Target, bacterial thioredoxin: MVLKFTDANFEDEVINSDMPVLVDFWAEWCGPCRMIAPIIERLAIDYLGQVKVGKLNVDENRETAIALGIMSIPTVMIFKDGKVLDTIIGYQPENVFREKIEKALKK

Starting nanobody, numbered sequentially along the chain: QVQLVESGGGLVQAGGSLRLSCAASGSIASYFTAGWYRQAPGKQRELVAAIFRGGSTVYADSVKGRFTLSRDNAKNTVYLQMNSLKPEDTAVYYCNVYGEGDYWGQGTQVTVSS

All structures and binding outcomes here are computed predictions, untested by experiment.

## Variant 1

R53->G/G55->L/S56->D altered CDR2, where R53 formed a salt bridge with target E63, G55 and S56 hydrogen-bonded to target E11, and S56 also bonded to target N16. With these substitutions, the binder appeared to fall far below the starting design in predicted binding. No reliable pose emerged. Losing the salt bridge or placing aspartate beside the acidic E11 may have contributed.

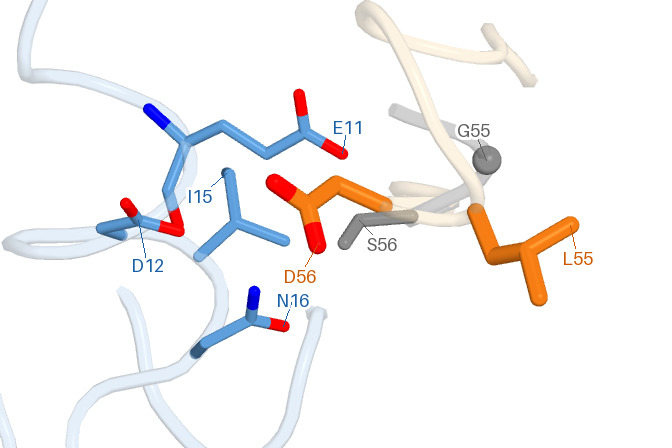
S56->D and G55->L overlaid on the earlier pose near target E11 and N16, with old side chains gray, new ones orange and target residues blue. Here and below, any dashes link polar atoms that lie close in one sampled model; the discussion ignores those that don't recur across predictions.

## Variant 2

F52->H/G55->N/S56->M changed the same two E11 partners plus F52, which rested against target F10, E11 and I15. What this did, in the model, was greatly reduce binding. The binder could not be placed with confidence; polar histidine may suit that largely hydrophobic patch poorly, though its effect was not isolated.

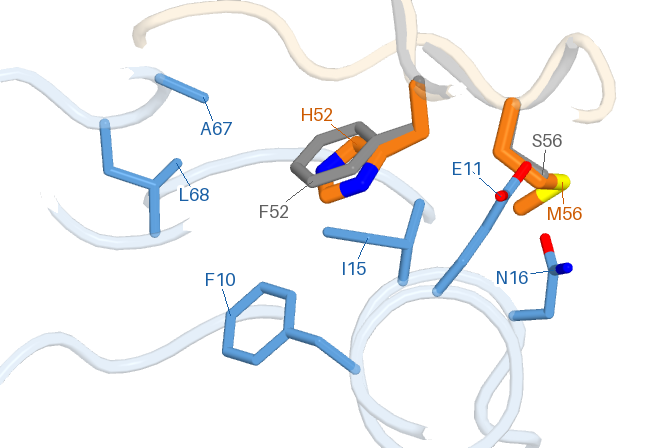
F52->H and S56->M overlaid on the earlier pose near target F10, E11 and I15.

## Variant 3

T57->V/G101->R replaced a CDR2 residue that grazed target I15 and G82 and a CDR3 residue with no lasting contact. Introducing the pair greatly increased predicted affinity, making this the working design. Neither position gained contacts, although binder A50 now met target A67 and binder Y98 left target R62. These shifts do not explain so large a gain.

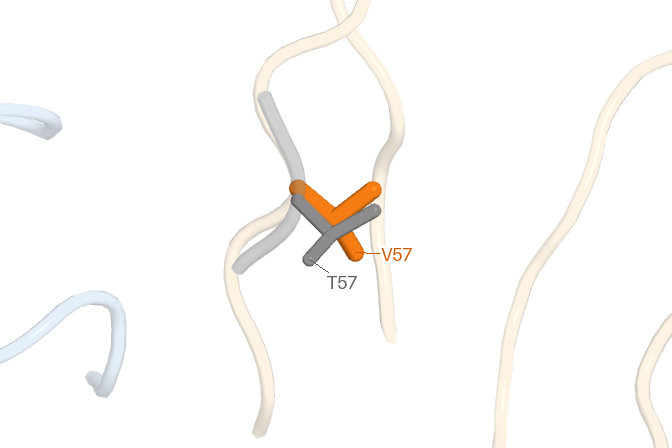
T57->V, with no target residue close enough to draw.

## Variant 4

G54->N added a side chain where the CDR2 backbone hydrogen-bonded to target E11. Per the model, it probably impaired recognition severely, and no dependable pose remained. Glycine can adopt backbone angles that most residues disfavor, which this turn may need.

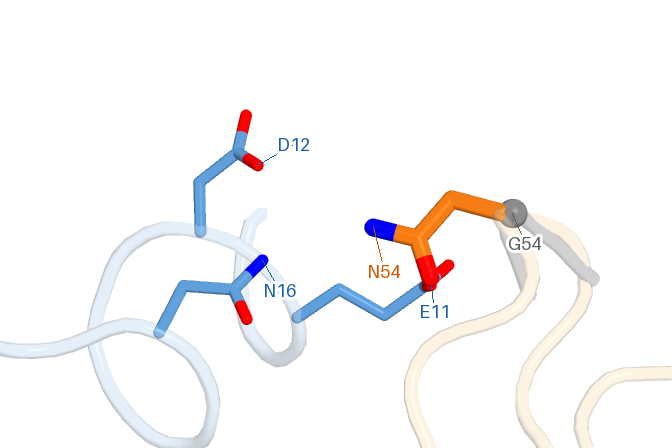
G54->N overlaid on the earlier pose near target E11, D12 and N16.

## Variant 5

G54->S/S56->I/V57->T changed two partners of target E11 and restored the marginal T57. With these in place, the binder was predicted to badly underperform the working design. Its placement was uncertain, but isoleucine cannot make serine's side-chain hydrogen bonds, one possible cause.

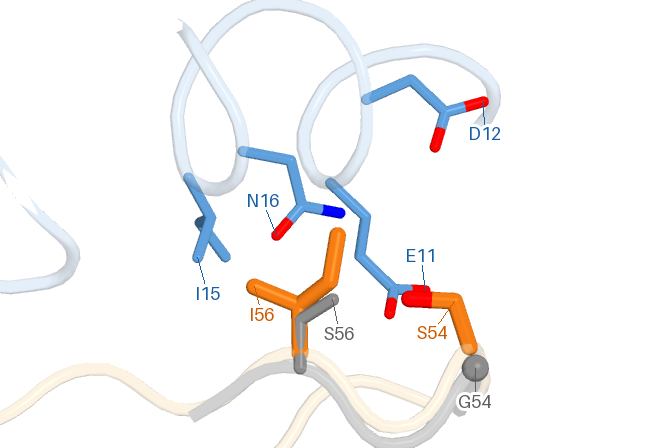
S56->I and G54->S overlaid on the earlier pose near target E11, I15 and N16.

## Variant 6

T33->N/G54->S/V58->I involved CDR1's hydrogen bond to target E63, G54's bond to target E11, and V58's contact with target F79 and K83. What they did was sharply reduce computed binding. I58 added contacts with target G82 and V84, and S54 bonded to E11, but N33 lost the E63 bond and binder G55 lost its E11 bond. Those polar losses may have outweighed the extra packing.

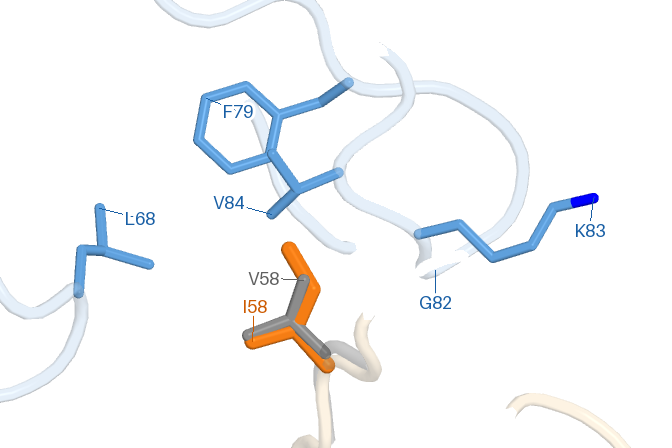
V58->I beside target F79, G82, K83 and V84.

## Variant 7

R53->F removed the CDR2 arginine that lay against target E63 and paired with its charge. Introducing it greatly decreased predicted affinity and left no trustworthy pose. An aromatic ring offers no countercharge, which likely mattered beside this glutamate.

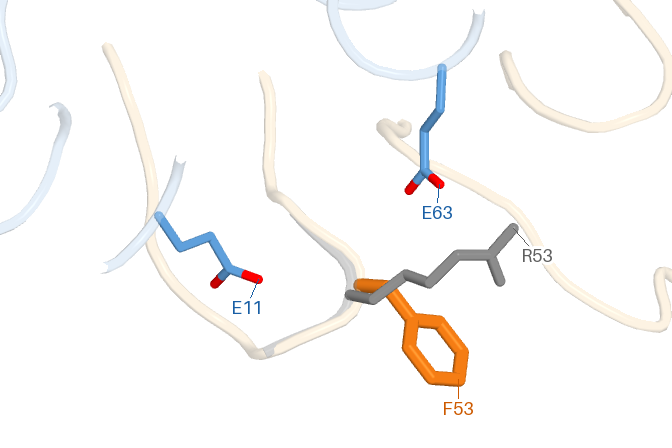
R53->F overlaid on the earlier pose near target E11 and E63.

## Variant 8

Y98->N shrank a CDR3 residue that leaned on target E63 and I66. Per the model, it probably enhanced recognition, and it entered the working design. N98 still touched I66 and now hydrogen-bonded to the E63 backbone. Binder F32 gained target D7, E63 and T64, while binder T33 lost E63 and A50 lost target A67. The compact amide may have let both loops settle better against this helix.

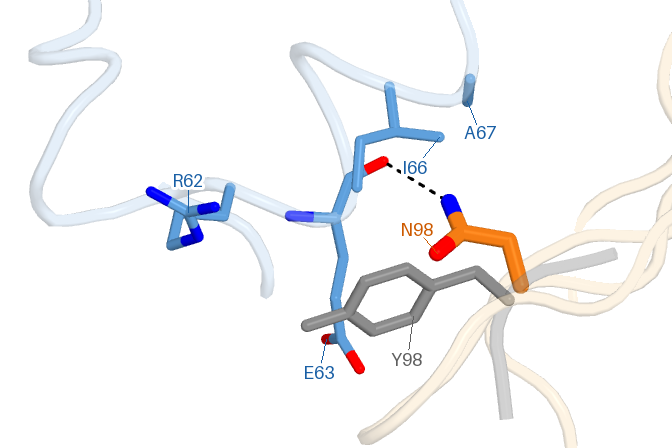
Y98->N beside target R62, E63 and I66.

## Variant 9

S56->H/Y59->K changed the serine bonded to target E11 and N16 and a CDR2 residue whose backbone paired with target G82 and V84. With both in place, predicted binding fell far short of the working design. Neither new residue held a contact, and binder E100 lost its backbone bond to target E63. Histidine may have been too bulky, or lysine repelled by target K83.

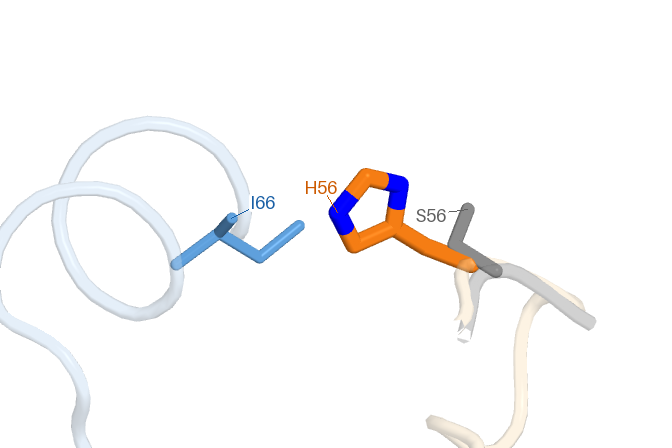
S56->H near target I66, with the old binder overlaid on the new pose.

## Variant 10

F32->A/Y59->M/N98->R altered the ring against target D7, E63 and T64, the backbone partner of target G82 and V84, and the amide bonded to E63. What they did was greatly weaken modelled binding. M59 kept its backbone bonds, but A32 reached only E63, and R98 lost its bond and approached target R62. Lost packing and charge repulsion were both plausible causes.

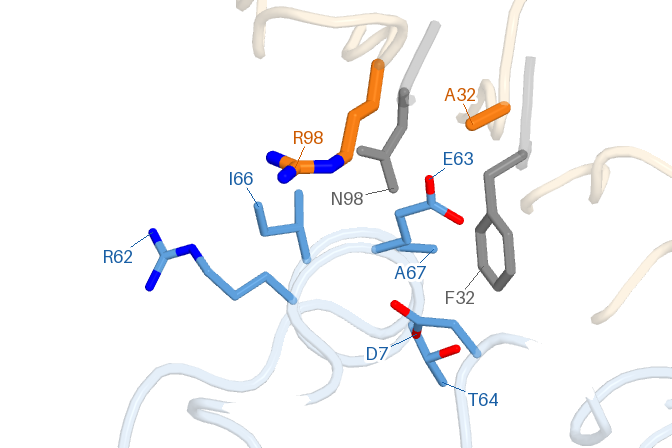
N98->R and F32->A near target D7, R62, E63 and T64.

## Variant 11

F32->N/V57->S replaced that same CDR1 ring and the valine skimming target I15 and G82. Introducing them decreased predicted affinity. S57 remained peripheral, while N32 bonded to target E63 but no longer reached D7 or T64, and binder E100 lost its E63 bond. One new hydrogen bond perhaps could not replace a broad aromatic surface.

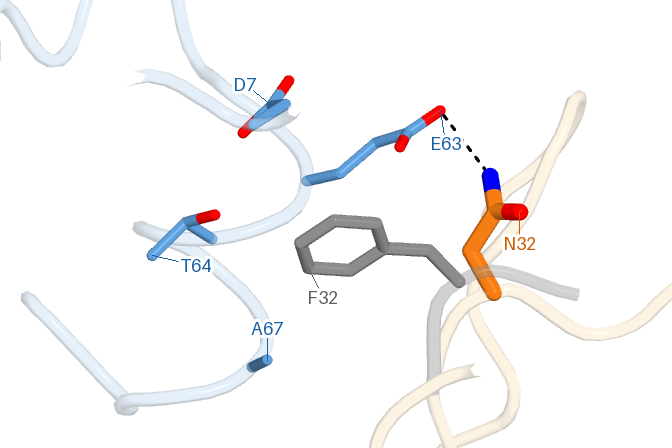
F32->N near target D7, E63 and T64.

## Variant 12

S56->G/D102->F removed the hydroxyl serving target E11 and N16 and a CDR3 aspartate touching target I66. Per the model, recognition probably suffered heavily. G56 kept only its backbone bond to E11, and F102 found no stable partner. Either loss could have outweighed binder V58's new contact with target L68.

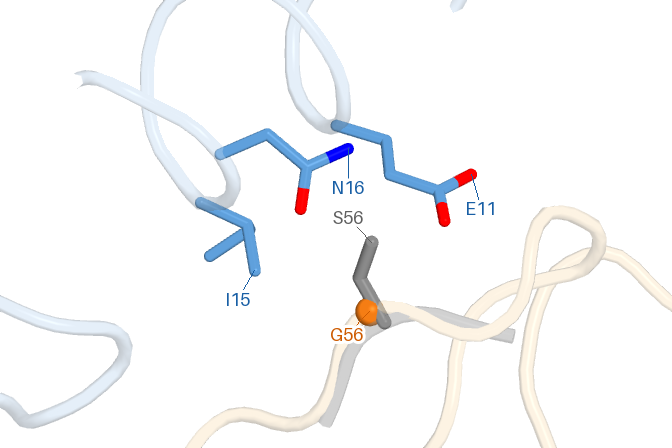
S56->G beside target E11, I15 and N16.

## Variant 13

F32->Y added a hydroxyl to the ring lying against target D7, E63 and T64. With it in place, the binder appeared to match the working design in predicted binding, and F32 stayed. Y32 preserved the packing and hydrogen-bonded to T64 and the D7 backbone. The cost of shedding water from the hydroxyl may have offset those bonds.

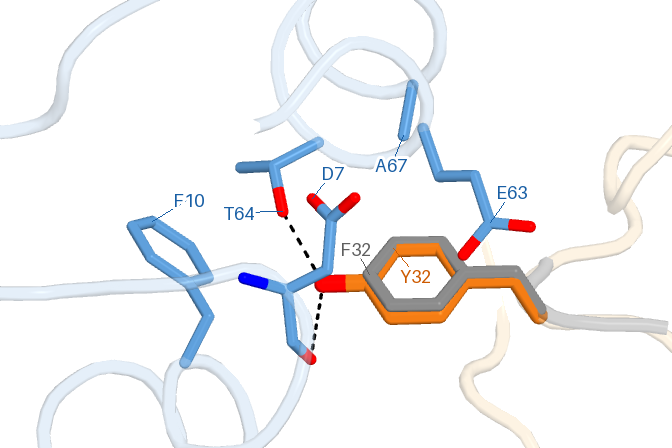
F32->Y beside target D7, E63 and T64.

## Variant 14

S56->R put a long, charged residue at the site contacting target E11, I15 and N16. What it did was reduce predicted binding. The binder adopted a different pose, with R56 against target I66. Despite E11's opposite charge, the original site probably lacked room for arginine.

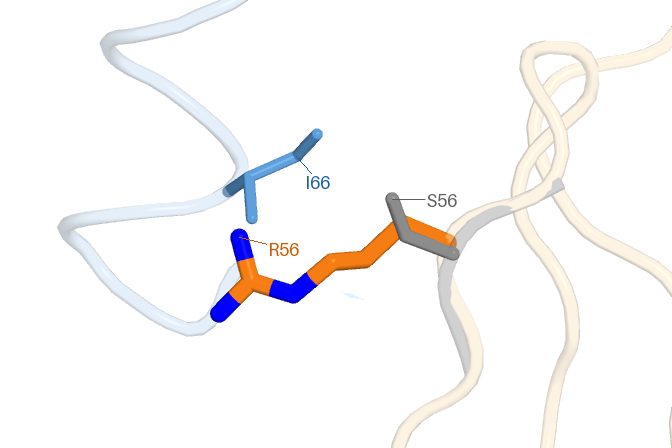
S56->R near target I66, with the old binder overlaid on the new pose.

## Variant 15

S56->T added a methyl group to the serine bonded to target E11 and N16. Introducing it decreased computed affinity. T56 kept every hydrogen bond and added packing against N16, so the contacts do not explain the decline. Its branched side chain may have strained the turn.

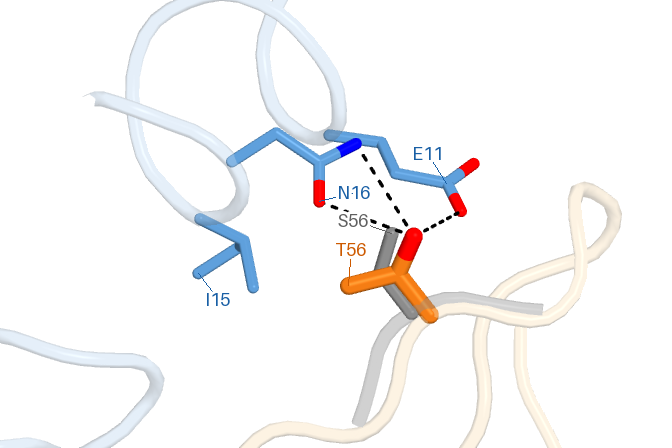
S56->T beside target E11, I15 and N16.

## Variant 16

F32->Y/G99->L combined the tyrosine at the target D7, E63 and T64 patch with replacement of a CDR3 glycine that brushed E63. Per the model, the pair probably impaired recognition severely. L99 gained nothing, Y32 touched only E63, and binder Y37 and E100 lost contacts. Since F32->Y alone was neutral, leucine likely caused the damage, perhaps by distorting CDR3.

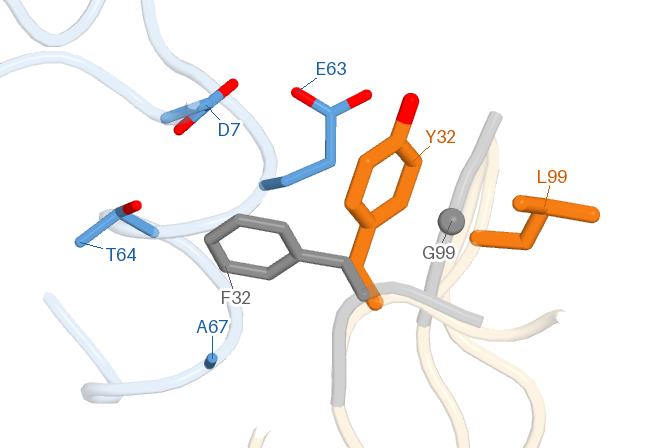
F32->Y and G99->L near target D7, E63, T64 and A67.

## Variant 17

T33->L enlarged a CDR1 residue resting on target A67. With it in place, the binder was predicted to trail the working design by a wide margin. L33 also reached target E63, but binder F32 lost target D7 and T64, N98 lost target I66, and R101 neared the like-charged target R62. The added bulk apparently displaced its neighbors.

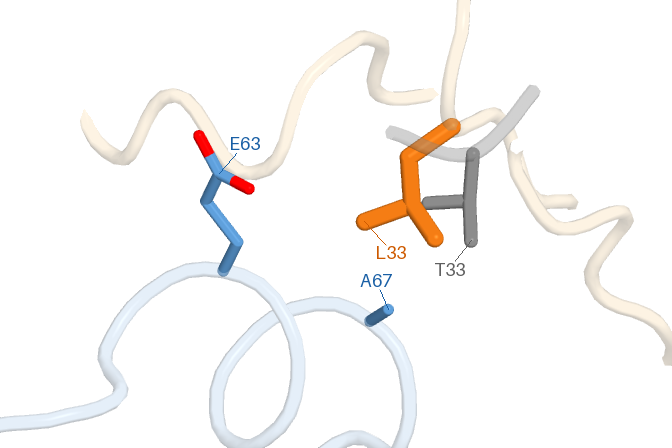
T33->L beside target E63 and A67.

## Variant 18

F32->Y/A34->L/Y59->D changed the ring against target D7, E63 and T64, a CDR1 alanine without stable target contact, and the backbone partner of target G82 and V84. What they did was boost predicted binding, and all three were kept. Y32 regained the hydrogen bonds seen in variant 13, L34 stayed off the target, and D59 kept its backbone bonds while adding a salt bridge to target K83. That charge pair is a plausible contributor, although no variant separated it from A34->L.

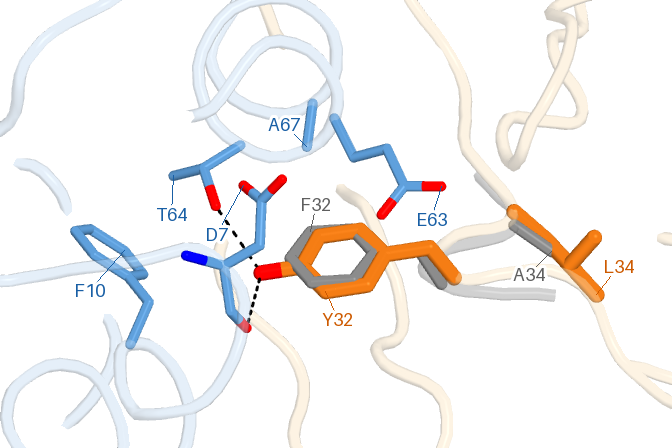
F32->Y and A34->L, with target D7, E63, T64 and A67.

## What the predictions favor

The best design carried F32->Y/A34->L/T57->V/Y59->D/Y98->N/G101->R and was predicted to bind far better than the start, through a confidently modelled interface.

Final sequence: QVQLVESGGGLVQAGGSLRLSCAASGSIASYYTLGWYRQAPGKQRELVAAIFRGGSVVDADSVKGRFTLSRDNAKNTVYLQMNSLKPEDTAVYYCNVNGERDYWGQGTQVTVSS

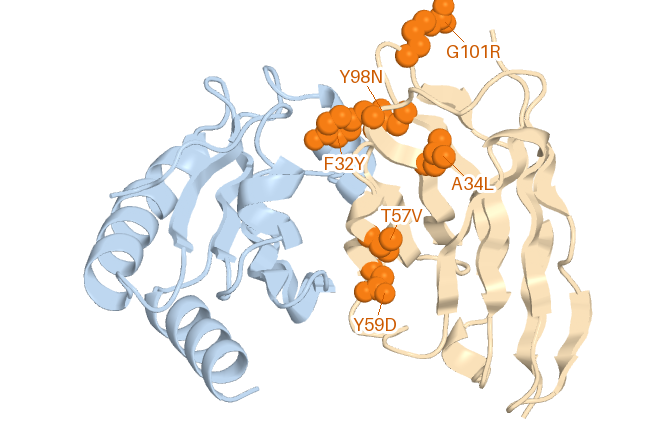
The final complex, with the target pale blue, the binder pale orange and substituted side chains as orange spheres.

Around target F10, E11, I15 and N16, the predictions favor binder F52 for packing and a compact G54, G55, S56 turn for hydrogen bonding. Even threonine fell short at position 56. Toward target F79 and G82 through V84, they favor hydrophobic V58 and backbone pairing at 59, where aspartate can also complement K83.

Along the target helix from R62 to A67, they favor an aromatic residue at binder position 32, small T33, positively charged R53 and a short amide at 98. G99, E100 and D102 complete that contact through backbone bonds and a salt bridge to R62, while framework Y37 holds A67.

The predictions argue against added bulk at binder positions 33, 54, 56 and 99, and probably against positive charges facing target R62 or K83. Extra contacts alone did not reliably improve predicted binding.